# Side-chain swaps in an antibody against a bacterial DUF1842 protein

A leucine flanked by two glycines marks the loop where this antibody Fv meets its target, a bacterial DUF1842 domain-containing protein. The site continues onto the neighboring strands. Every structure and effect described here comes from computation, not measurement.

Target: MSTQSNLAGAYLAQGTIGNVGMPGAPIVHFSFVVVPSQHKVSGAVQITQATENGNYSGQVTGTLYATGLGNVTQIVAVKGTIHSEGVMPIEIPFEAHLAIDGSWNGTGGFSYANTHVESVPVTSK

Starting design: VH: QITLKESGPTLVKPTQTLTLTCTVSGFSLTDEIVNWIRQPPGKALEWLGVIFQVGFVLYNAAFMSRLTITKDNSKNQVVLTMNNMDPVDTATYYCARKHEDIARFSLAYWGQGTLVTVSS VL: DIQMTQSPSSLSASVGDRVTITCKASQDIDDYLAWYQQKPGKAPKLLIYDATNRFTGVPDRFSGSGYGTDFTFTISSLQPEDIATYFCQQYYDVPLTFGQGTKLEIK

Modelled complex:
């Protein structure tokens, strides 16, 4: 049996992007499959916000870049399409950037609709 | 041949906005990342930020309220914009990048630098 | 922020002398450290990366050592063309930070 599959294998990264605990803040919940050998990231995002029709979900794809820094070791950039979870779903573009360590903790930002959020925590589950 | 060259005004008045352009050649901005660094006369270098291949920027928090770094891949240009300049911002401004064969973030290629004087 | 404390701030030595410059990080940076040479009016040149590795084309007289917080840069036999300011830089975490430099003069 080769051990090469463990070194090149996909893994799951889950967490949040946003100011969790701040009232009204939009929070991105992500669940990504990461393929390190291919520098690829794909998966689902769910946005929660305590506002009328503030919830969205969808799929994203993107890339993982090594930074060469000792702490912020990775930059992740993803984009895709999300839809509102209201009565009339509307599809809109979504994008996010993460600057994180190997445990997927750090800072990030995201944009959807008229919302743009920068410099918020990325916290792994 | 890999080169980076800083250009822009050499004299700026207090409160004005500085715009500097780093023009690169010998590589593509879709492949490599570019840093901005400054050096006040007789003082240590200060890292301002880095723009990644996809346009994401990591800023030095001390400057990020008035600093913007952007790029145009088709023009081979990386642009630094710094608002509300003050005499303490007088420095030589450099753009720089890592070597392609070195995995970590040491800076092998530097522009010649441009001195920006902020006079009251 | 990670502070880099470099010493001495200046020194004067003779051709052929062994020169040693130190750099101390305010926290553990493993080996994420580079050394640069800067001549007056010129951009920095990378000499040593990852604390101990000579960059391509750098003469053998230049070396670096250390791990964690304490780092040393050495010129084994000083040459006339080595007149410059030397400084360290950490790249463990953002913001990237630099030592204030050591101005090296030849007697």
């Amino acid at each position: 049996m080769s051990t090469q599959s463990n070194l090149a294998g996909a893994y799951l990264a889950q967490g949040t992007i946003g100011n969790v605990g701040m009232p009204g803040a939009p929070i991105v919940h992500f669940s990504f499959v990461v393929v390190p050998s291919q520098h690829k990231v794909s998966g689902a995002v769910q946005i929660t916000q305590a506002t009328e029709n503030g919830n969205y979900s969808g799929q994203v794809t993107g890339t993982l870049y090594a930074t060469g820094l000792g702490n912020v070791t990775q930059i992740v950039a993803v984009k895709g399409t999300i839809h509102s979870e209201g009565v009339m779903p509307i599809e809109i573009p979504f994008e996010a950037h993460l600057a994180i360590d190997g445990s997927w903790n750090g800072t990030g930002g995201f944009s959807y609709a008229n919302t743009h959020v920068e410099s918020v925590p990325v916290t792994s589950k | 041949q890999i080169t980076l060259k800083e250009s822009g005004p050499t004299l700026v008045k207090p409160t004005q906005t500085l715009t500097l352009t780093c023009t690169v050649s010998g590589f593509s901005l879709t492949d490599e990342i570019v840093n901005w660094i400054r050096q006040p006369p007789g003082k240590a270098l200060e890292w301002l930020g880095v723009i990644f291949q996809v346009g994401f920027v990591l800023y030095n928090a001390a400057f990020m309220s008035r600093l913007t770094i952007t790029k145009d891949n088709s023009k081979n240009q990386v642009v630094l914009t710094m608002n509300n300049m003050d005499p303490v911002d007088t420095a030589t401004y450099y753009c720089a990048r890592k070597h392609e064969d070195i995995a970590r973030f040491s800076l092998a290629y530097w522009g010649q630098g441009t001195l920006v004087t902020v006079s009251s | 922020d990670i502070q880099m404390t470099q010493s001495p701030s200046s020194l004067s030595a003779s051709v052929g002398d062994r020169v040693t410059i130190t750099c101390k990080a305010s926290q553990d940076i493993d080996d994420y450290l580079a050394w640069y040479q800067q001549k007056p009016g010129k951009a920095p040149k990378l000499l040593i990366y990852d604390a101990t590795n000579r960059f391509t084309g750098v003469p053998d007289r230049f070396s670096g050592s250390g791990y964690g917080t304490d780092f040393t840069f050495t010129i084994s036999s000083l040459q006339p063309e080595d007149i410059a300011t030397y400084f360290c830089q950490q790249y463990y975490d953002v913001p990237l930070t630099f030592g204030q430099g050591t101005k090296l003069e030849i007697k």

Antibody residues are labeled HC (heavy chain) or LC (light chain) and numbered sequentially along each chain. Each round modifies the reference, meaning the best design so far.

## Round 1: HC Phe105→Met

HC Phe105, in CDR-H3, rests against target Leu69 and forms a main-chain hydrogen bond with target Gly68. Methionine is predicted to strengthen binding, and the variant becomes the reference. Both contacts persist, so the gain may come from a flexible chain fitting the leucine better than a rigid ring.

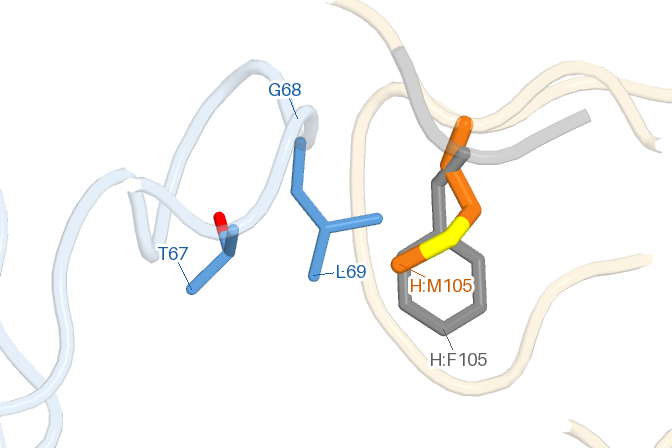
HC Phe105→Met beside target Thr67, Gly68 and Leu69, with the old side chain gray, the new one orange and target residues blue. These views use one predicted model apiece and draw its polar contacts as dashes; the text counts only contacts that most of the models share.

## Round 2: HC Val54→Pro

In CDR-H2, HC Val54 touches Tyr65 and Ala77 on the target's strands. With proline, predicted affinity is higher, and the swap is kept. Proline meets the same residues; its restricted backbone may favor the loop shape needed here.

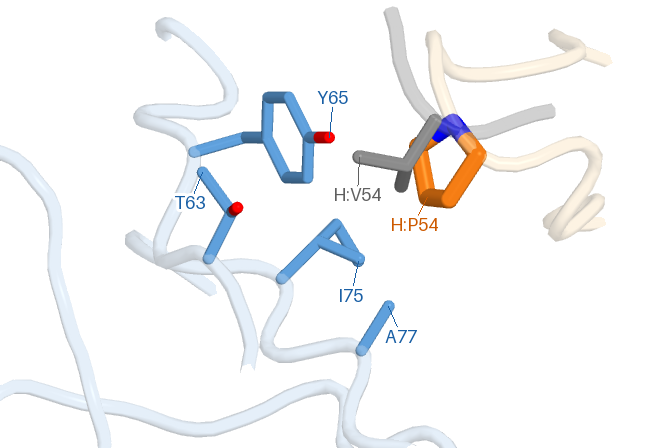
HC Val54→Pro with target Thr63, Tyr65, Ile75 and Ala77.

## Round 3: HC Phe52→Val

HC Phe52, also in CDR-H2, lies across target Thr67 and Ile75. The valine variant is expected to be a much weaker binder and is dropped. Valine touches target Tyr65 and Ile75 but misses Thr67. HC Leu58 now reaches target Ile75, while HC Pro54 loses both its partners, suggesting that the ring helps position the whole loop.

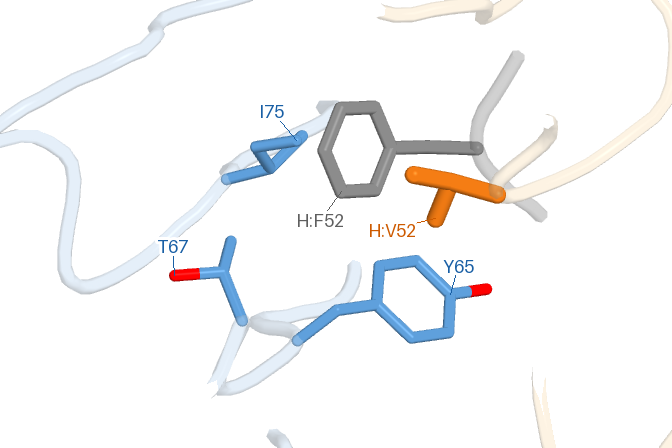
HC Phe52→Val with target Tyr65, Thr67 and Ile75.

## Round 4: LC Tyr32→Gln and LC Val94→Phe

LC Tyr32, in CDR-L1, covers target Leu69 and Gly70, while LC Val94, in CDR-L3, only grazes that leucine. Together the swaps are predicted to diminish binding sharply, and neither is kept. The glutamine hydrogen-bonds to the backbone of target Gly70, and the phenylalanine meets target Leu69 and Val72. These gains may not repay the lost tyrosine packing, though either swap could be responsible.

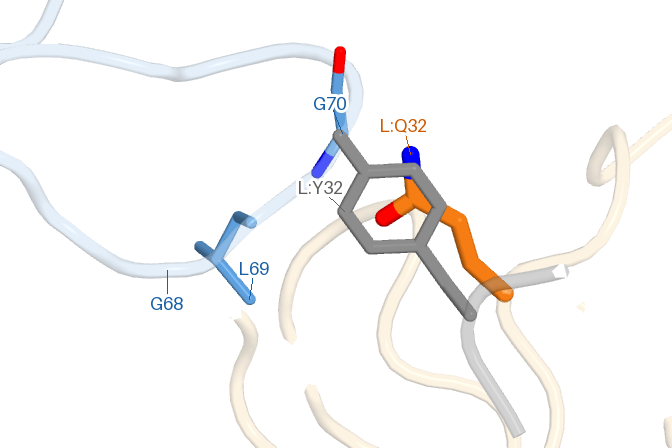
LC Tyr32→Gln with target Gly68, Leu69 and Gly70.

## Round 5: HC Met105→Val

HC Met105 contacts target Leu69 and bonds to Gly68 through the backbone. Predicted binding is weaker with valine, so methionine stays. Valine retains both interactions and also presses against target Gly68. Branching so near the main chain may be awkward where the two backbones meet.

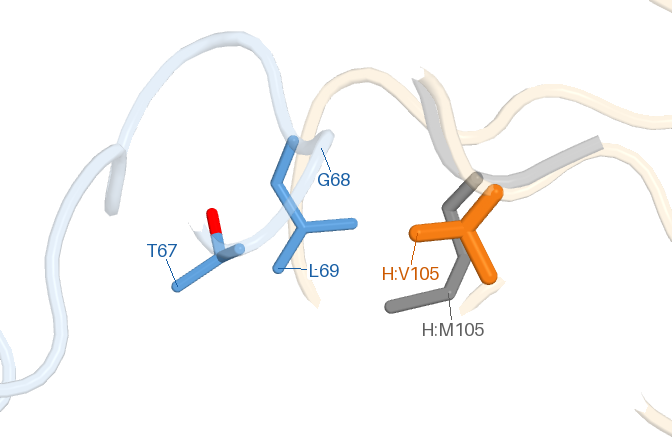
HC Met105→Val with target Thr67, Gly68 and Leu69.

## Round 6: LC Tyr92→His

LC Tyr92, in CDR-L3, lies against target Gly70 and Asn71 and makes main-chain hydrogen bonds to both. Histidine leaves predicted affinity about the same, and the reference stands. Those contacts survive, although LC Asp93 no longer packs against target Asn71. The backbone probably does most of the work here.

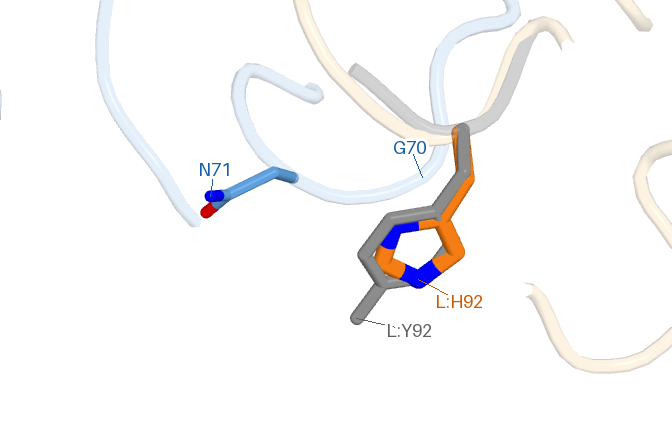
LC Tyr92→His with target Gly70 and Asn71.

## Round 7: HC Pro54→Val and HC Phe56→Val

Within CDR-H2, HC Pro54 touches target Tyr65 and Ala77, and HC Phe56 touches target Ile75 and His97. Predicted binding hardly changes with both as valine, and the pair is not adopted. HC Val54 keeps the proline's partners, while HC Val56 keeps only target Ile75, which HC Leu58 also reaches. Since valine trails proline in round 2, the swap at HC 56 may be offsetting a loss.

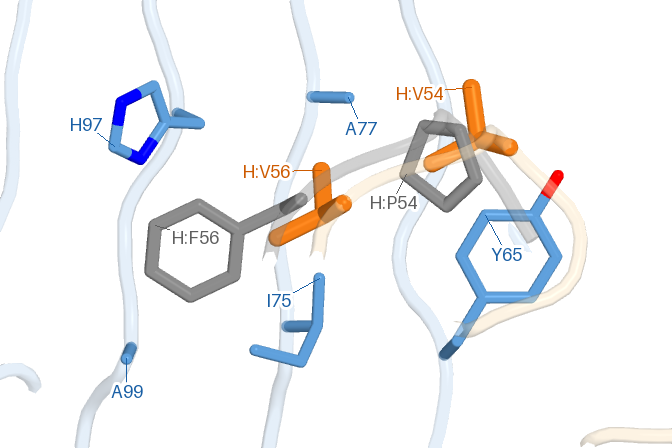
HC Pro54→Val and HC Phe56→Val with target Tyr65, Ile75, Ala77, His97 and Ala99.

## Round 8: HC Pro54→Leu and LC Asp93→Leu

HC Pro54 sits on target Tyr65 and Ala77; LC Asp93, in CDR-L3, touches and hydrogen-bonds to target Asn71. Predicted affinity is far lower with the two leucines, and both are discarded. HC Leu54 trades target Ala77 for Thr63, and LC Leu93 stays against target Asn71 without the hydrogen bond. Extra bulk on the strands, the lost polar partner or both could explain the drop.

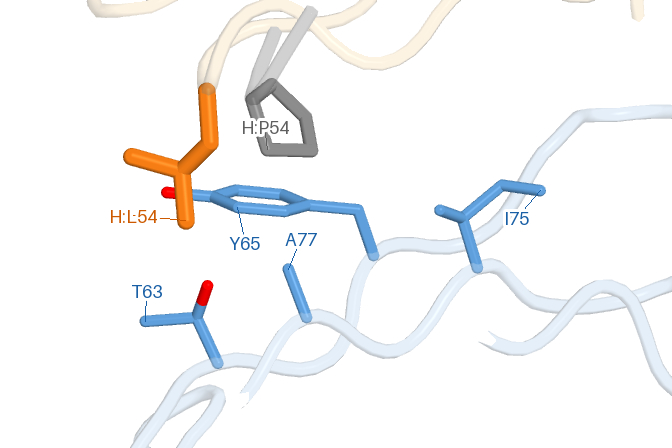
HC Pro54→Leu with target Thr63, Tyr65, Ile75 and Ala77.

## Round 9: LC Tyr92→Gln

LC Tyr92 engages target Gly70 and Asn71 through packing and backbone hydrogen bonds. The glutamine variant is expected to bind about as well, and tyrosine remains. Every one of those contacts is preserved, so an aromatic ring appears unnecessary.

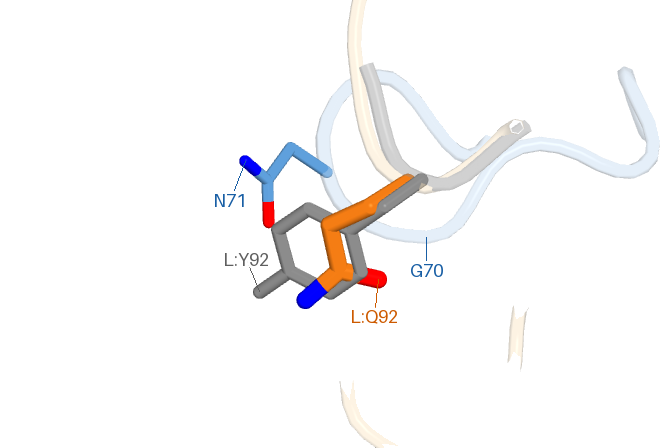
LC Tyr92→Gln with target Gly70 and Asn71.

## Round 10: HC Phe56→Leu and LC Tyr92→Ile

HC Phe56 spans target Ile75 and His97, while LC Tyr92 adjoins target Gly70 and Asn71. This pair is predicted to weaken binding and is set aside. The leucine loses target Ile75; the isoleucine keeps both backbone bonds but stops packing against target Asn71. Lost hydrophobic contact on the strand is a plausible cause, but neither swap is tested alone.

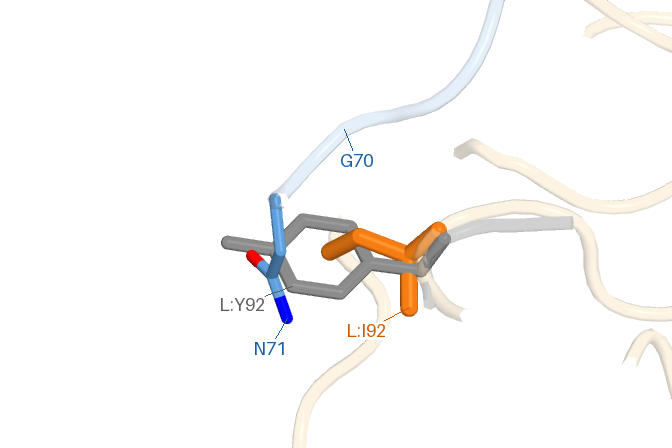
LC Tyr92→Ile with target Gly70 and Asn71.

## Round 11: HC Pro54→Ser

HC Pro54 leans on target Tyr65 and Ala77. Serine makes little difference to predicted binding, and proline is retained. Serine merely brushes target Ile75, Ala77 and His97, so contacts do not explain the tie. Both proline and serine suit turns better than valine does, which hints that loop shape matters more.

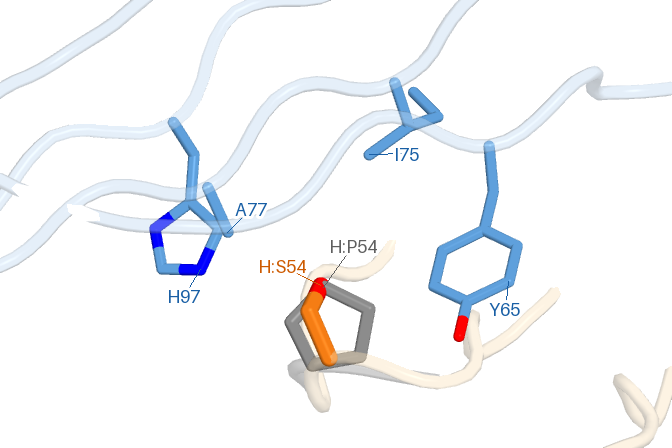
HC Pro54→Ser with target Tyr65, Ile75, Ala77 and His97.

## Round 12: LC Tyr32→Ser

The ring of LC Tyr32 lies over target Leu69 and Gly70. With serine, the design is expected to be a weaker binder, so tyrosine stays. Serine scarcely reaches target Gly70, and a new contact between LC Val94 and target Leu69 apparently cannot compensate. Glycine leaves the target's backbone exposed, which probably suits a broad, flat ring.

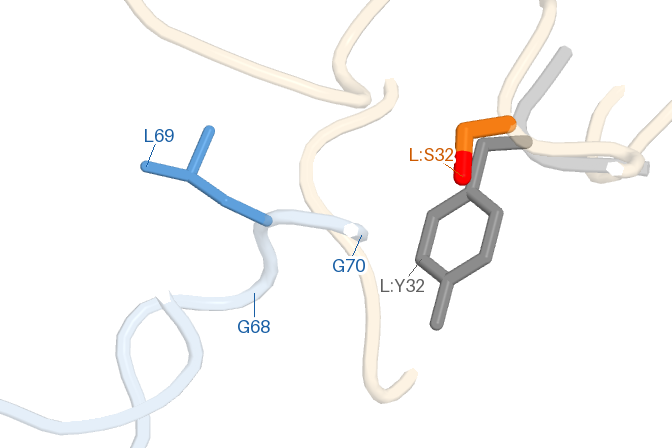
LC Tyr32→Ser with target Gly68, Leu69 and Gly70.

## Round 13: LC Tyr92→Thr

LC Tyr92 rests along target Gly70 and Asn71, bonded to both backbones. Predicted affinity is essentially unchanged with threonine, and the reference holds. The hydrogen bonds remain while packing against target Asn71 disappears. Isoleucine shows the same pattern in round 10, which points tentatively to HC Leu56 as the liability there.

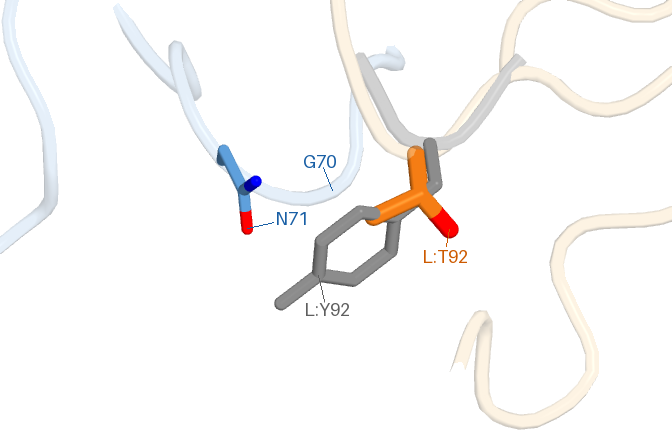
LC Tyr92→Thr with target Gly70 and Asn71.

## Round 14: HC Ile33→Ala and HC Phe56→Val

HC Ile33, in CDR-H1, just skims target Thr67, and HC Phe56 contacts target Ile75 and His97. The combination is predicted to boost binding and becomes the reference. The alanine makes no lasting target contact, while the valine holds both of the ring's partners. Less bulk may let the heavy-chain loops settle onto the strands. Round 7 fits a benefit from HC Val56, but the credit cannot be divided.

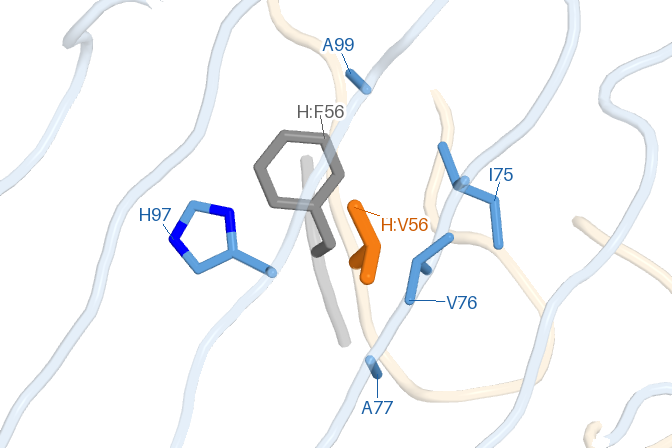
HC Phe56→Val with target Ile75, Val76, Ala77, His97 and Ala99.

## Round 15: HC Met105→Asn

HC Met105 touches target Leu69 and shares a backbone hydrogen bond with Gly68. Predicted binding is similar with asparagine, and methionine is kept. The bond survives but the leucine contact goes, suggesting that this packing is dispensable. Both residues lack a ring or a branch at the beta carbon, which may ease the backbone's approach.

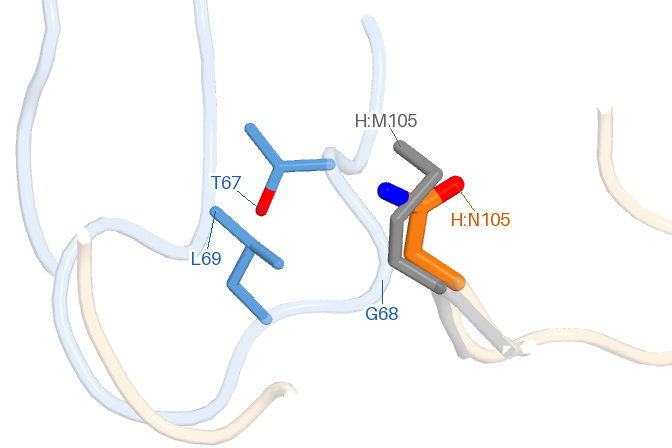
HC Met105→Asn with target Thr67, Gly68 and Leu69.

## Round 16: HC Phe52→Leu

HC Phe52 bridges target Thr67 and Ile75. Leucine is predicted to weaken binding greatly and is rejected. It reaches only target Ile75, and HC Pro54 loses target Ala77. As with valine, hydrophobicity alone seems unable to replace the ring's reach and shape.

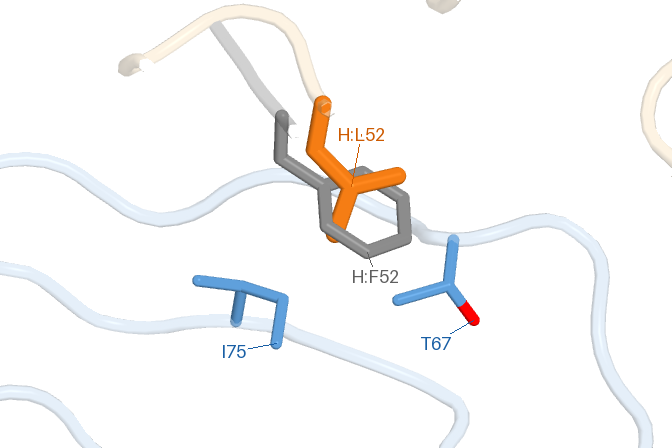
HC Phe52→Leu with target Thr67 and Ile75.

## The resulting design

The best design overall is the round 14 reference, carrying HC Ile33→Ala, HC Val54→Pro, HC Phe56→Val and HC Phe105→Met. It is expected to be a much stronger binder than the start, and its interface is modelled with confidence. In that model, HC Gln53 also contacts target Tyr65, and HC Pro54 touches target Ile75 alongside its earlier partners.

Final design: VH: QITLKESGPTLVKPTQTLTLTCTVSGFSLTDEAVNWIRQPPGKALEWLGVIFQPGVVLYNAAFMSRLTITKDNSKNQVVLTMNNMDPVDTATYYCARKHEDIARMSLAYWGQGTLVTVSS VL: DIQMTQSPSSLSASVGDRVTITCKASQDIDDYLAWYQQKPGKAPKLLIYDATNRFTGVPDRFSGSGYGTDFTFTISSLQPEDIATYFCQQYYDVPLTFGQGTKLEIK

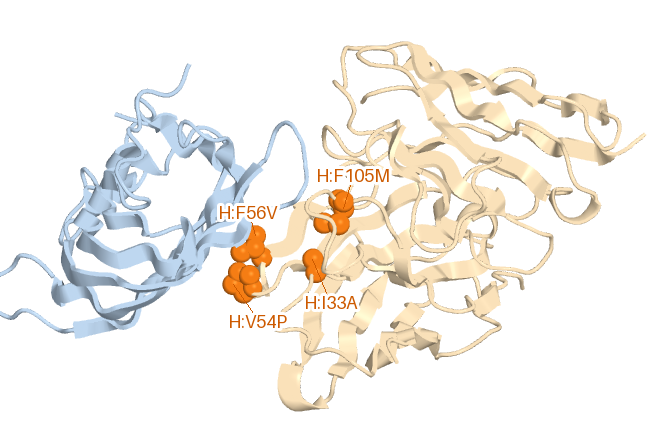
The whole final complex, with the target pale blue, the antibody pale orange and side chains that differ from the start as orange spheres.

## What this target wants from a binder

Along the target loop from Gly68 to Asn71, the predictions favor main-chain hydrogen bonds from HC 105 and LC 92. HC 105 does best with methionine or asparagine, and less well with phenylalanine or valine. LC 92 accepts tyrosine, histidine, glutamine or threonine about equally. LC Tyr32 is favored over target Leu69 and Gly70, and keeping LC Asp93 as a partner for target Asn71 looks prudent, though that evidence comes from a paired swap.

On the strands, the predictions favor HC Phe52 across target Thr67 and Ile75, with compact neighbors: proline or serine at HC 54, and valine at HC 56 together with alanine at HC 33. The clearest things to avoid are a smaller aliphatic residue at HC 52 and the loss of the ring at LC 32.